# Side-chain replacements in a minibinder against a DinB superfamily protein

Target, a DinB superfamily protein: MSLPPDESAELAEPTEAPGERQGVEEFLDYYREVMRRKVSGLDQAALSRSVAASTLTLGGIIKHLSLVEESWFVEDILGQELSDPWAAIDWETDRDWDFESAANDSPEYLLTLHAKACERSRQILADIDDLDTLVAREPSSGDRFNVRWVLIHMIEEYARHVGHADLIRESIDGATGD

Starting minibinder, 74 residues: MSDDEREARDRVALSRVVRDLKKLRRGSRARRFALRLIAEALPELGPRLLPLIEKHFGPEAHAIYREAYERARQ

Computed backbone of the complex, before any changes:
């Protein structure tokens, strides 16, 4: 189990001629790692900075992505309950708790939380042979998501927030990433 | 079931609806579909979901939910 990223490792590019599953998994892992690199090396104060009129912060984004990992893979795909810290939150009252609470967390906590969520997601996916498998948690309407859709949606989720993270990180210390 | 237990169950369900919607992109087809599914699956929570959805997700999401909720009651 790898919790923190290897800061000396070259960022692995997705394979250019993959099969479907390999391609989707590699792009998701690629964006997981890019997001972690945008957080890495910053202290808690830097992770809590925002830019312009936005309230988004790097710490908030990576904490939010940790919730999104567990909510799609554990809650929807497996049909199981979320764990702490998510299970204890009254989301009716605090819709944005994941983003806002990150200001109280250390960089090490945030990176560990995200790494564990990603590793759990990989373990769940490894036990699924067919991406056409429907998620276990679904309304009785018959319009359930399948695992393929969830993976593509996760790539969408990461790509959008990595775009935000690019600008935030650059504003903090000038770092840019391709 | 006591009133306190029923309220606790309902709060869990409402909290879950908020999480389900927030993980879908604003304005997406998937979110609009989820709003309609919630109206059909949880009609008993409609009076509480109507103001909640407007508060957290805005008037467009509220209108979509309300239309589906009213249709499901007929």
């Amino acid at each position: 189990m790898s919790l923190p990223p290897d800061e000396s490792a070259e960022l692995a590019e997705p394979t250019e001629a993959p099969g479907e599953r390999q391609g989707v998994e590699e792009f998701l892992d690629y964006y997981r790692e890019v997001m972690r690199r945008k957080v890495s090396g910053l202290d808690q104060a830097a992770l809590s900075r925002s830019v312009a009129a936005s309230t988004l912060t790097l710490g908030g984004i990576i904490k939010h992505l940790s919730l999104v990992e567990e909510s799609w893979f554990v809650e929807d795909i497996l049909g199981q309950e979320l764990s702490d810290p998510w299970a204890a939150i009254d989301w009716e009252t605090d819709r944005d708790w994941d983003f806002e609470s990150a200001a109280n967390d250390s960089p090490e906590y945030l990176l560990t939380l995200h790494a564990k969520a990603c590793e759990r997601s990989r373990q769940i996916l490894a036990d699924i042979d067919d991406l056409d498998t429907l998620v276990a948690r679904e309304p009785s309407s018959g319009d359930r998501f399948n695992v393929r859709w969830v993976l593509i949606h996760m790539i969408e989720e990461y790509a959008r927030h990595v775009g935000h993270a690019d600008l935030i990180r650059e504003s903090i210390d000038g770092a840019t990433g391709d | 079931m006591s009133d306190d237990e029923r309220e606790a169950r309902d709060r869990v369900a409402l909290s879950r609806v908020v999480r389900d919607l927030k993980k879908l992109r604003r304005g997406s087809r998937a979110r609009r579909f989820a709003l309609r599914l919630i109206a059909e699956a949880l009609p008993e929570l409609g009076p509480r979901l109507l103001p909640l959805i407007e508060k957290h997700f805005g008037p467009e999401a509220h209108a979509i939910y309300r239309e589906a909720y009213e249709r499901a009651r007929q």

The site combined a helical surface with two loop regions. The target's helices supplied S71, W72, W149 and H153, along with the acidic E75, D76 and E156. One loop, from I89 to D96, presented W91, E92 and R95, while the other ran from R137 to F145.

The binder laid helix 1 against the W91 loop and the helical surface, with helix 2 beside the R137 loop and helix 3 next to target E92 and R95. All structures and binding outcomes described here were computed predictions, and none was measured.

## Helices 1 and 3 at the target's W91 loop

Trial 1 made the replacement V18G in binder helix 1, and predicted affinity fell below that of the starting design. V18 had rested against target W91 and R95, offering a small nonpolar surface to the indole and the long arginine side chain. The glycine variant could not be placed on the target with confidence. Glycine removes that surface and also loosens a helix, so either effect could have been responsible. The starting sequence remained the working design.

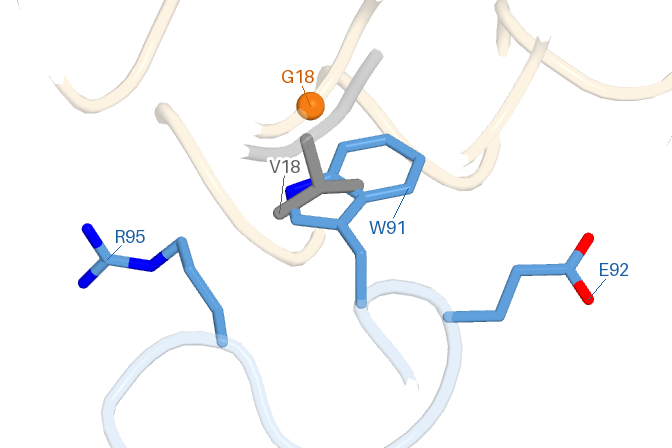
V18G is shown with target W91, E92 and R95, with the old side chain in gray, the new residue in orange and the target's residues in blue. Here and below, any dashes link polar atoms that lie close in one sampled model; only those that persist from model to model count as bonds in the text.

In trial 2, adding S15D to helix 1 was predicted to make binding far weaker. Binder S15 had lain against target W91 and hydrogen-bonded to its backbone, whereas the aspartate variant had no reliable bound arrangement. Aspartate cannot donate a hydrogen bond as a hydroxyl does, and it would bring negative charge to a loop already carrying D90 and E92. Both probably counted against it, and S15 stayed.

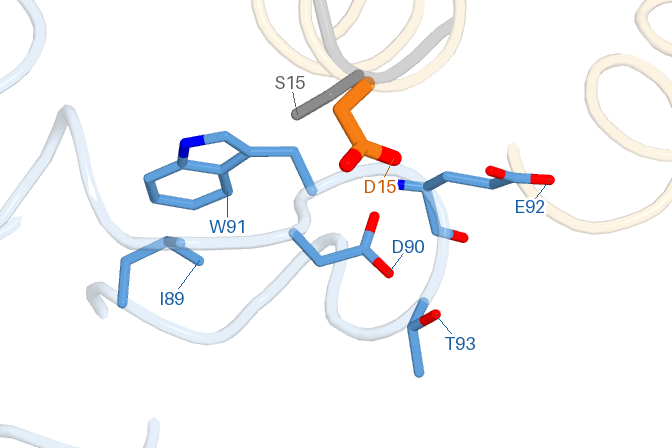
S15D is shown with the variant laid onto the earlier design's pose, beside target I89, D90, W91, E92 and T93.

Once L52V was introduced into helix 3 in trial 3, the design became a tighter binder in the prediction. Valine touched target E92, as leucine had, and the differences appeared on helix 1. Binder R11 gained a salt bridge to E92 and a hydrogen bond to target T93, and binder V18 now reached E92, although S15 lost its packing against target W91. The shorter side chain may have let the loop settle differently between the two helices. V52 was carried forward.

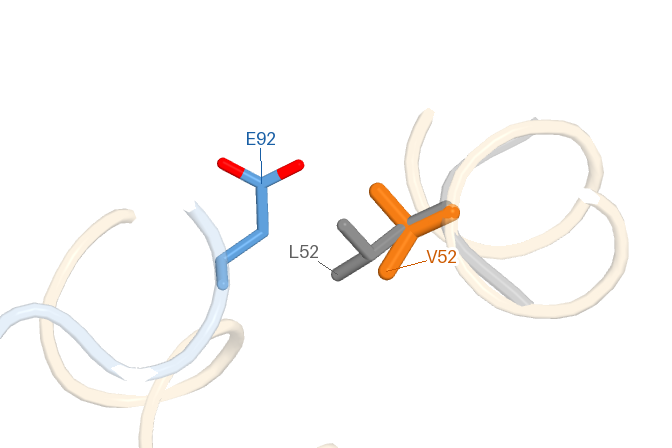
L52V is shown beside target E92.

Trial 4 put L14A into helix 1, and this variant performed better against the modelled target than the working design. Alanine still met target E92. Binder R48 now lay against that glutamate and formed a salt bridge with it, and S15 regained its packing on target W91. Meanwhile binder R11 gave up its bonds to E92 and T93, and binder F33 lost touch with target D143. Trimming the leucine plausibly gave E92 room to pair with R48. The working design now carried A14 and V52.

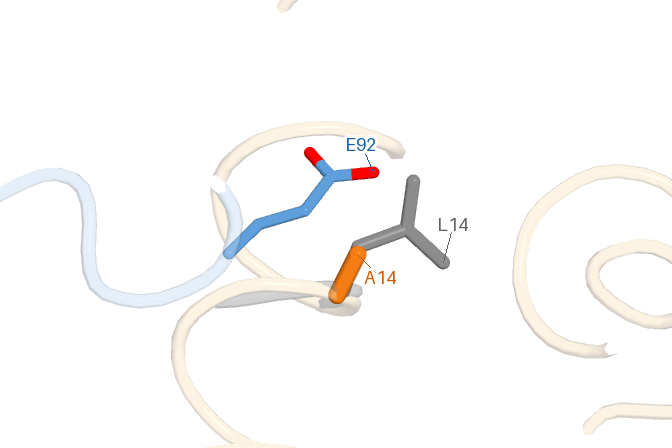
L14A is shown beside target E92.

## Along helix 1, between target W72 and E92

Trial 5 compared K23H, at the end of helix 1, with the working design, and the computed outcome was negative for binding. Binder K23 had lain against target W72, hydrogen-bonded to the side chain and backbone of S71, and formed a salt bridge with D76. Its own backbone bonded to target H153.

Histidine kept the bonds to H153 and the S71 side chain and nestled among target L67, V68, S71 and W72. However, it lost D76 and the S71 backbone, while binder R16 let go of target E75 and R137. The extra packing apparently could not make up for a long, positively charged side chain, so K23 was retained.

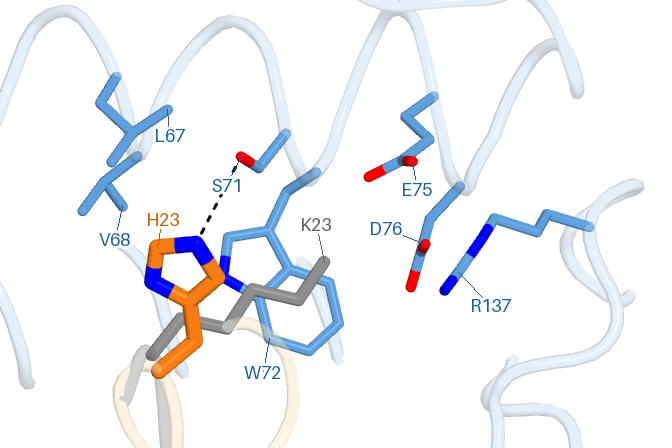
K23H is shown among target L67, V68, S71, W72, E75, D76 and R137.

With A14Q, in trial 6, the binder was predicted to hold the target far less firmly. Alanine had fitted against target E92, but the glutamine variant gave no trustworthy pose from which to read new contacts. A longer, polar side chain may have crowded the loop without finding a partner for its amide. The replacement was dropped.

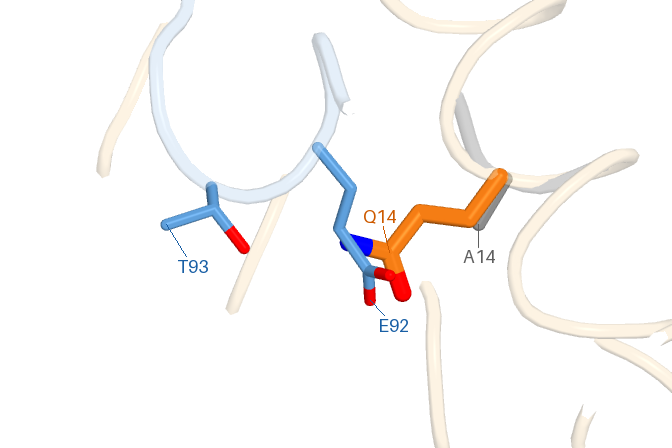
A14Q is shown with the variant superimposed on the earlier design's pose, near target E92 and T93.

Trial 7 introduced K22R late in helix 1, and predicted affinity was compromised. Binder K22 had run alongside target W91 and R95 and paired with D98. Arginine preserved that salt bridge and the R95 packing, and it added hydrogen bonds to target H64 and the R95 backbone. But it left W91 and brought its charge close to that of R95. Elsewhere, binder D20 gained bonds to target S140, while R16 lost its hold on target E75 and R137. The repulsion and lost aromatic contact may have outweighed the new bonds, and K22 stayed.

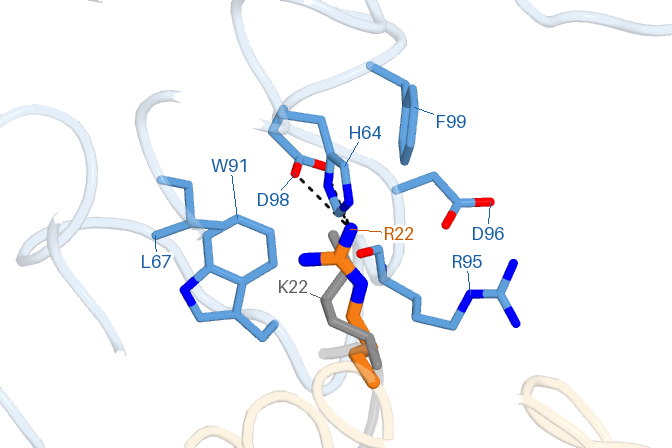
K22R is shown with target H64, L67, W91, R95, D96, D98 and F99.

Adding A14Y to the binder in trial 8 was expected to weaken binding. Tyrosine still contacted target E92, and binder K55 gained a salt bridge to that glutamate, but R48 no longer packed against it. Alanine had now outperformed leucine, glutamine and tyrosine, which suggested limited room here. Size could not be the whole explanation, since the bulkier tyrosine cost less than glutamine. A14 was kept.

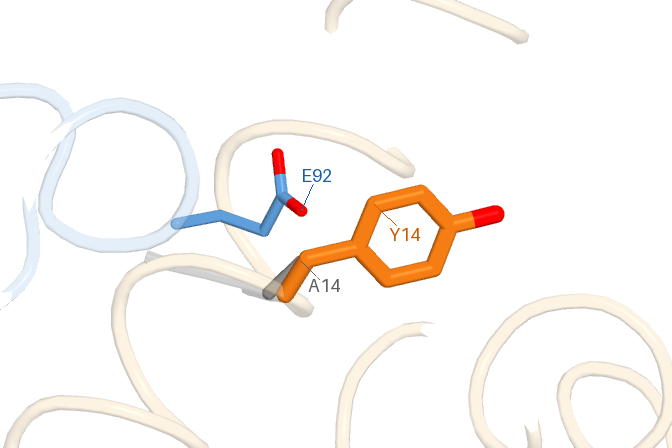
A14Y is shown beside target E92.

Once K23N was introduced in trial 9, the design became a weaker binder in the model. Asparagine maintained the hydrogen bond to target S71 and the main-chain bond to H153. It lost the D76 salt bridge, the W72 packing and the bond to the S71 backbone, and binder R16 again came away from target R137. As with histidine, a neutral polar group seemed to do only part of lysine's job, and the working design was unchanged.

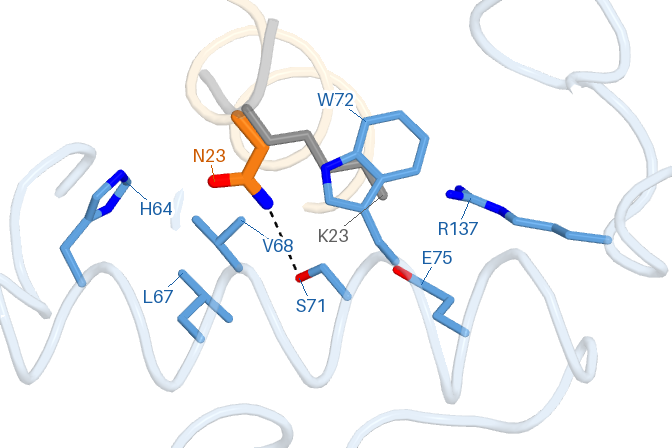
K23N is shown among target H64, L67, V68, S71, W72, E75 and R137.

In trial 10, the K23S variant performed far worse than the working design in predicted binding. Of lysine's contacts, only the main-chain bond to target H153 survived, and binder R16 also lost its packing on target R137. Histidine, asparagine and serine had all forfeited the D76 salt bridge, but only serine failed to bond to S71 at all, which may explain its larger penalty. Lysine remained in place.

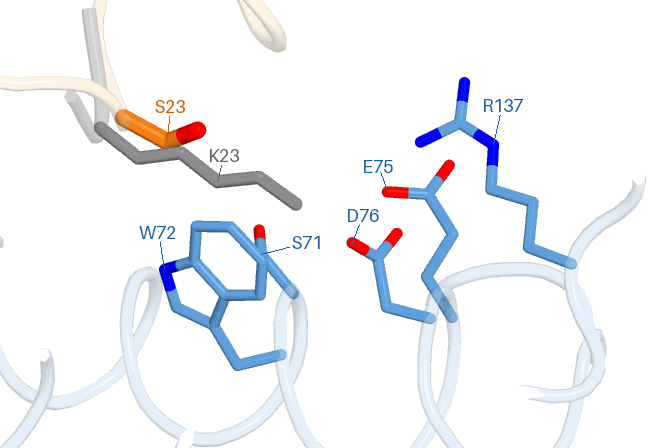
K23S is shown with target S71, W72, E75, D76 and R137.

## Helix 2 and the loop leading into it

Trial 11 set A34D, in helix 2, against the working design, and computed binding was essentially flat. Binder A34 had made no consistent contact with the target, and aspartate only grazed S141. Farther away, binder D20 gained hydrogen bonds to target S140 and K22 paired with target D96. In exchange, binder S15 lost a bond to the backbone of target I89, and R16 lost its salt bridge to target E75. These shifts may have cancelled out or simply mattered little. The replacement was not adopted.

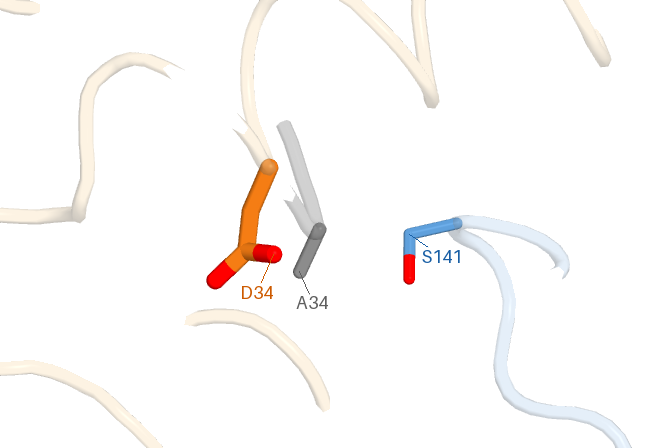
A34D is shown beside target S141.

With L24A, made in trial 12 in the loop after helix 1, the modelled binder held the target less firmly. Leucine had leaned on target W72, whereas alanine found no lasting contact. The neighbouring K23 lost its bonds to target H153 and the S71 backbone, and binder S15 lost its packing on W91, although D20 gained a bond to target S140. Leucine probably both covered the aromatic surface and steadied the end of helix 1. It was retained.

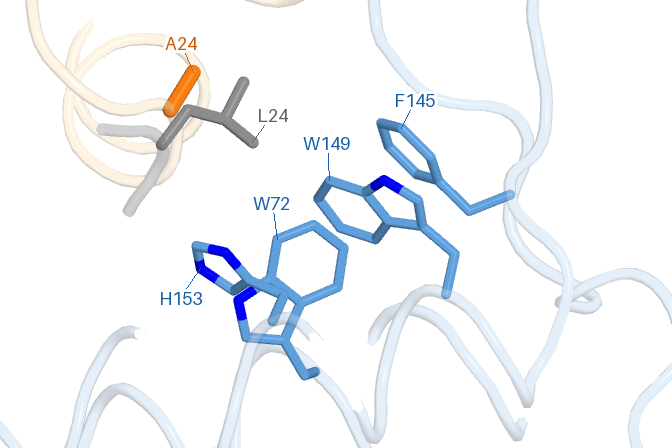
L24A is shown with target W72, F145, W149 and H153.

Trial 13 made the replacement L24I, and predicted affinity dropped sharply. Where leucine had packed against target W72, isoleucine merely brushed W72 and H153. The two are isomers, but isoleucine branches next to the backbone, so the site appeared to need leucine's shape and reach as well as its hydrophobicity. The contacts did not explain why isoleucine fared worse than alanine. L24 stayed.

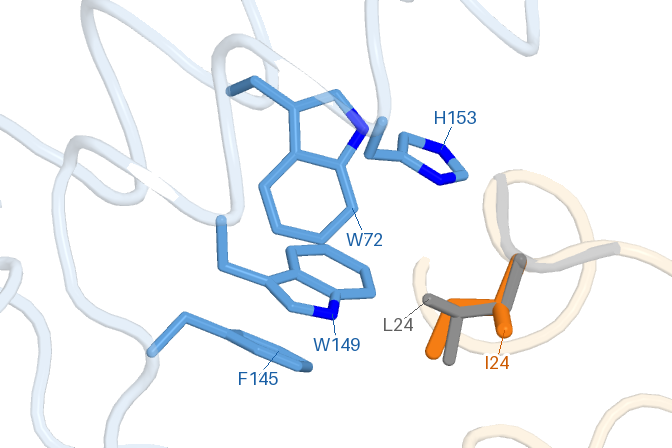
L24I is shown with target W72, F145, W149 and H153.

In trial 14, adding F33R to helix 2 was predicted to make binding far tighter. In the working design, F33 had no stable contact with the target, while arginine formed a salt bridge with target D143. Binder D20 also gained hydrogen bonds to target S140, and K22 paired with target D96. Binder S15 lost its I89 bond and W91 packing, and R16 lost its bridge to target E75.

Nearly the same distant shifts had accompanied A34D without benefit. The likeliest source of the gain was therefore local, with an idle hydrophobic ring exchanged for a charge complementary to the target's loop. R33 joined the working design.

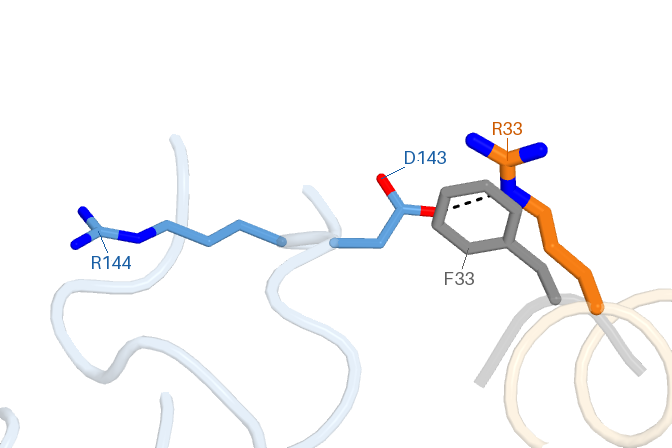
F33R is shown beside target D143 and R144.

## Helix 1 beside target D90

Trial 15 introduced R11H into helix 1, and the design became neither a clearly tighter nor a clearly weaker binder in the prediction. Binder R11 had rested against target D90. Histidine kept that contact and added hydrogen bonds to D90 and E92, while binder V18 and R48 stopped packing against E92. Binder R25 also no longer sat near the like charge of target R160. The gains and losses seemed to balance, and R11 was kept.

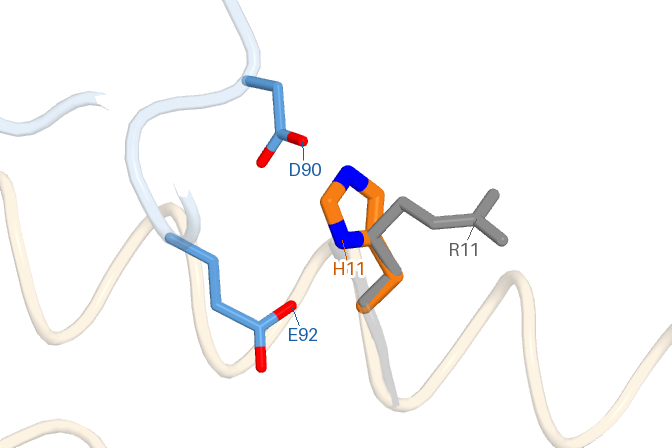
R11H is shown beside target D90 and E92.

## The interface as a whole

The best design overall came from trial 14 and combined L14A, F33R and L52V. Its interface was confidently modelled, and its predicted binding was far better than that of the start.

Final minibinder: MSDDEREARDRVAASRVVRDLKKLRRGSRARRRALRLIAEALPELGPRLLPVIEKHFGPEAHAIYREAYERARQ

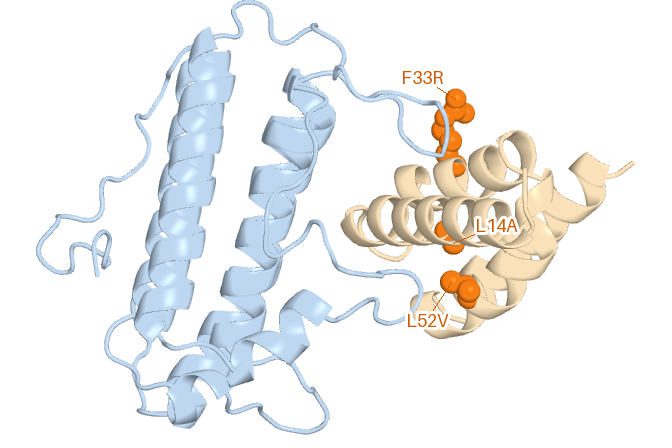
The whole final complex is shown with the target in pale blue, the binder in pale orange and the side chains that differ from the start as orange spheres.

The predictions favored a binder anchored through helix 1 and the loop after it. At the target's W91 loop, that meant a small hydrogen-bond donor at binder position 15, valine's nonpolar surface at 18, and lysine at 22 to lie along W91 and reach D96 and D98. On the helical surface, it meant lysine at 23 for target S71, W72, E75 and D76, and leucine at 24 for the aromatic patch of W72, F145 and W149. Binder R19, D20, R25 and H56 also made polar contacts, but their importance went untested.

Around that core, the predictions preferred compact side chains beside target E92, namely alanine at 14 and valine at 52, and a positive arginine at 33 opposite target D143. Positions 11 and 34 tolerated the replacements tried. The choices to avoid were glycine at 18, aspartate at 15, larger residues at 14 and shorter, neutral ones at 23. Trimming L24 was costly too, and even the conservative replacements K22R and L24I weakened predicted binding, so side-chain shape appeared to matter along with charge and hydrophobicity.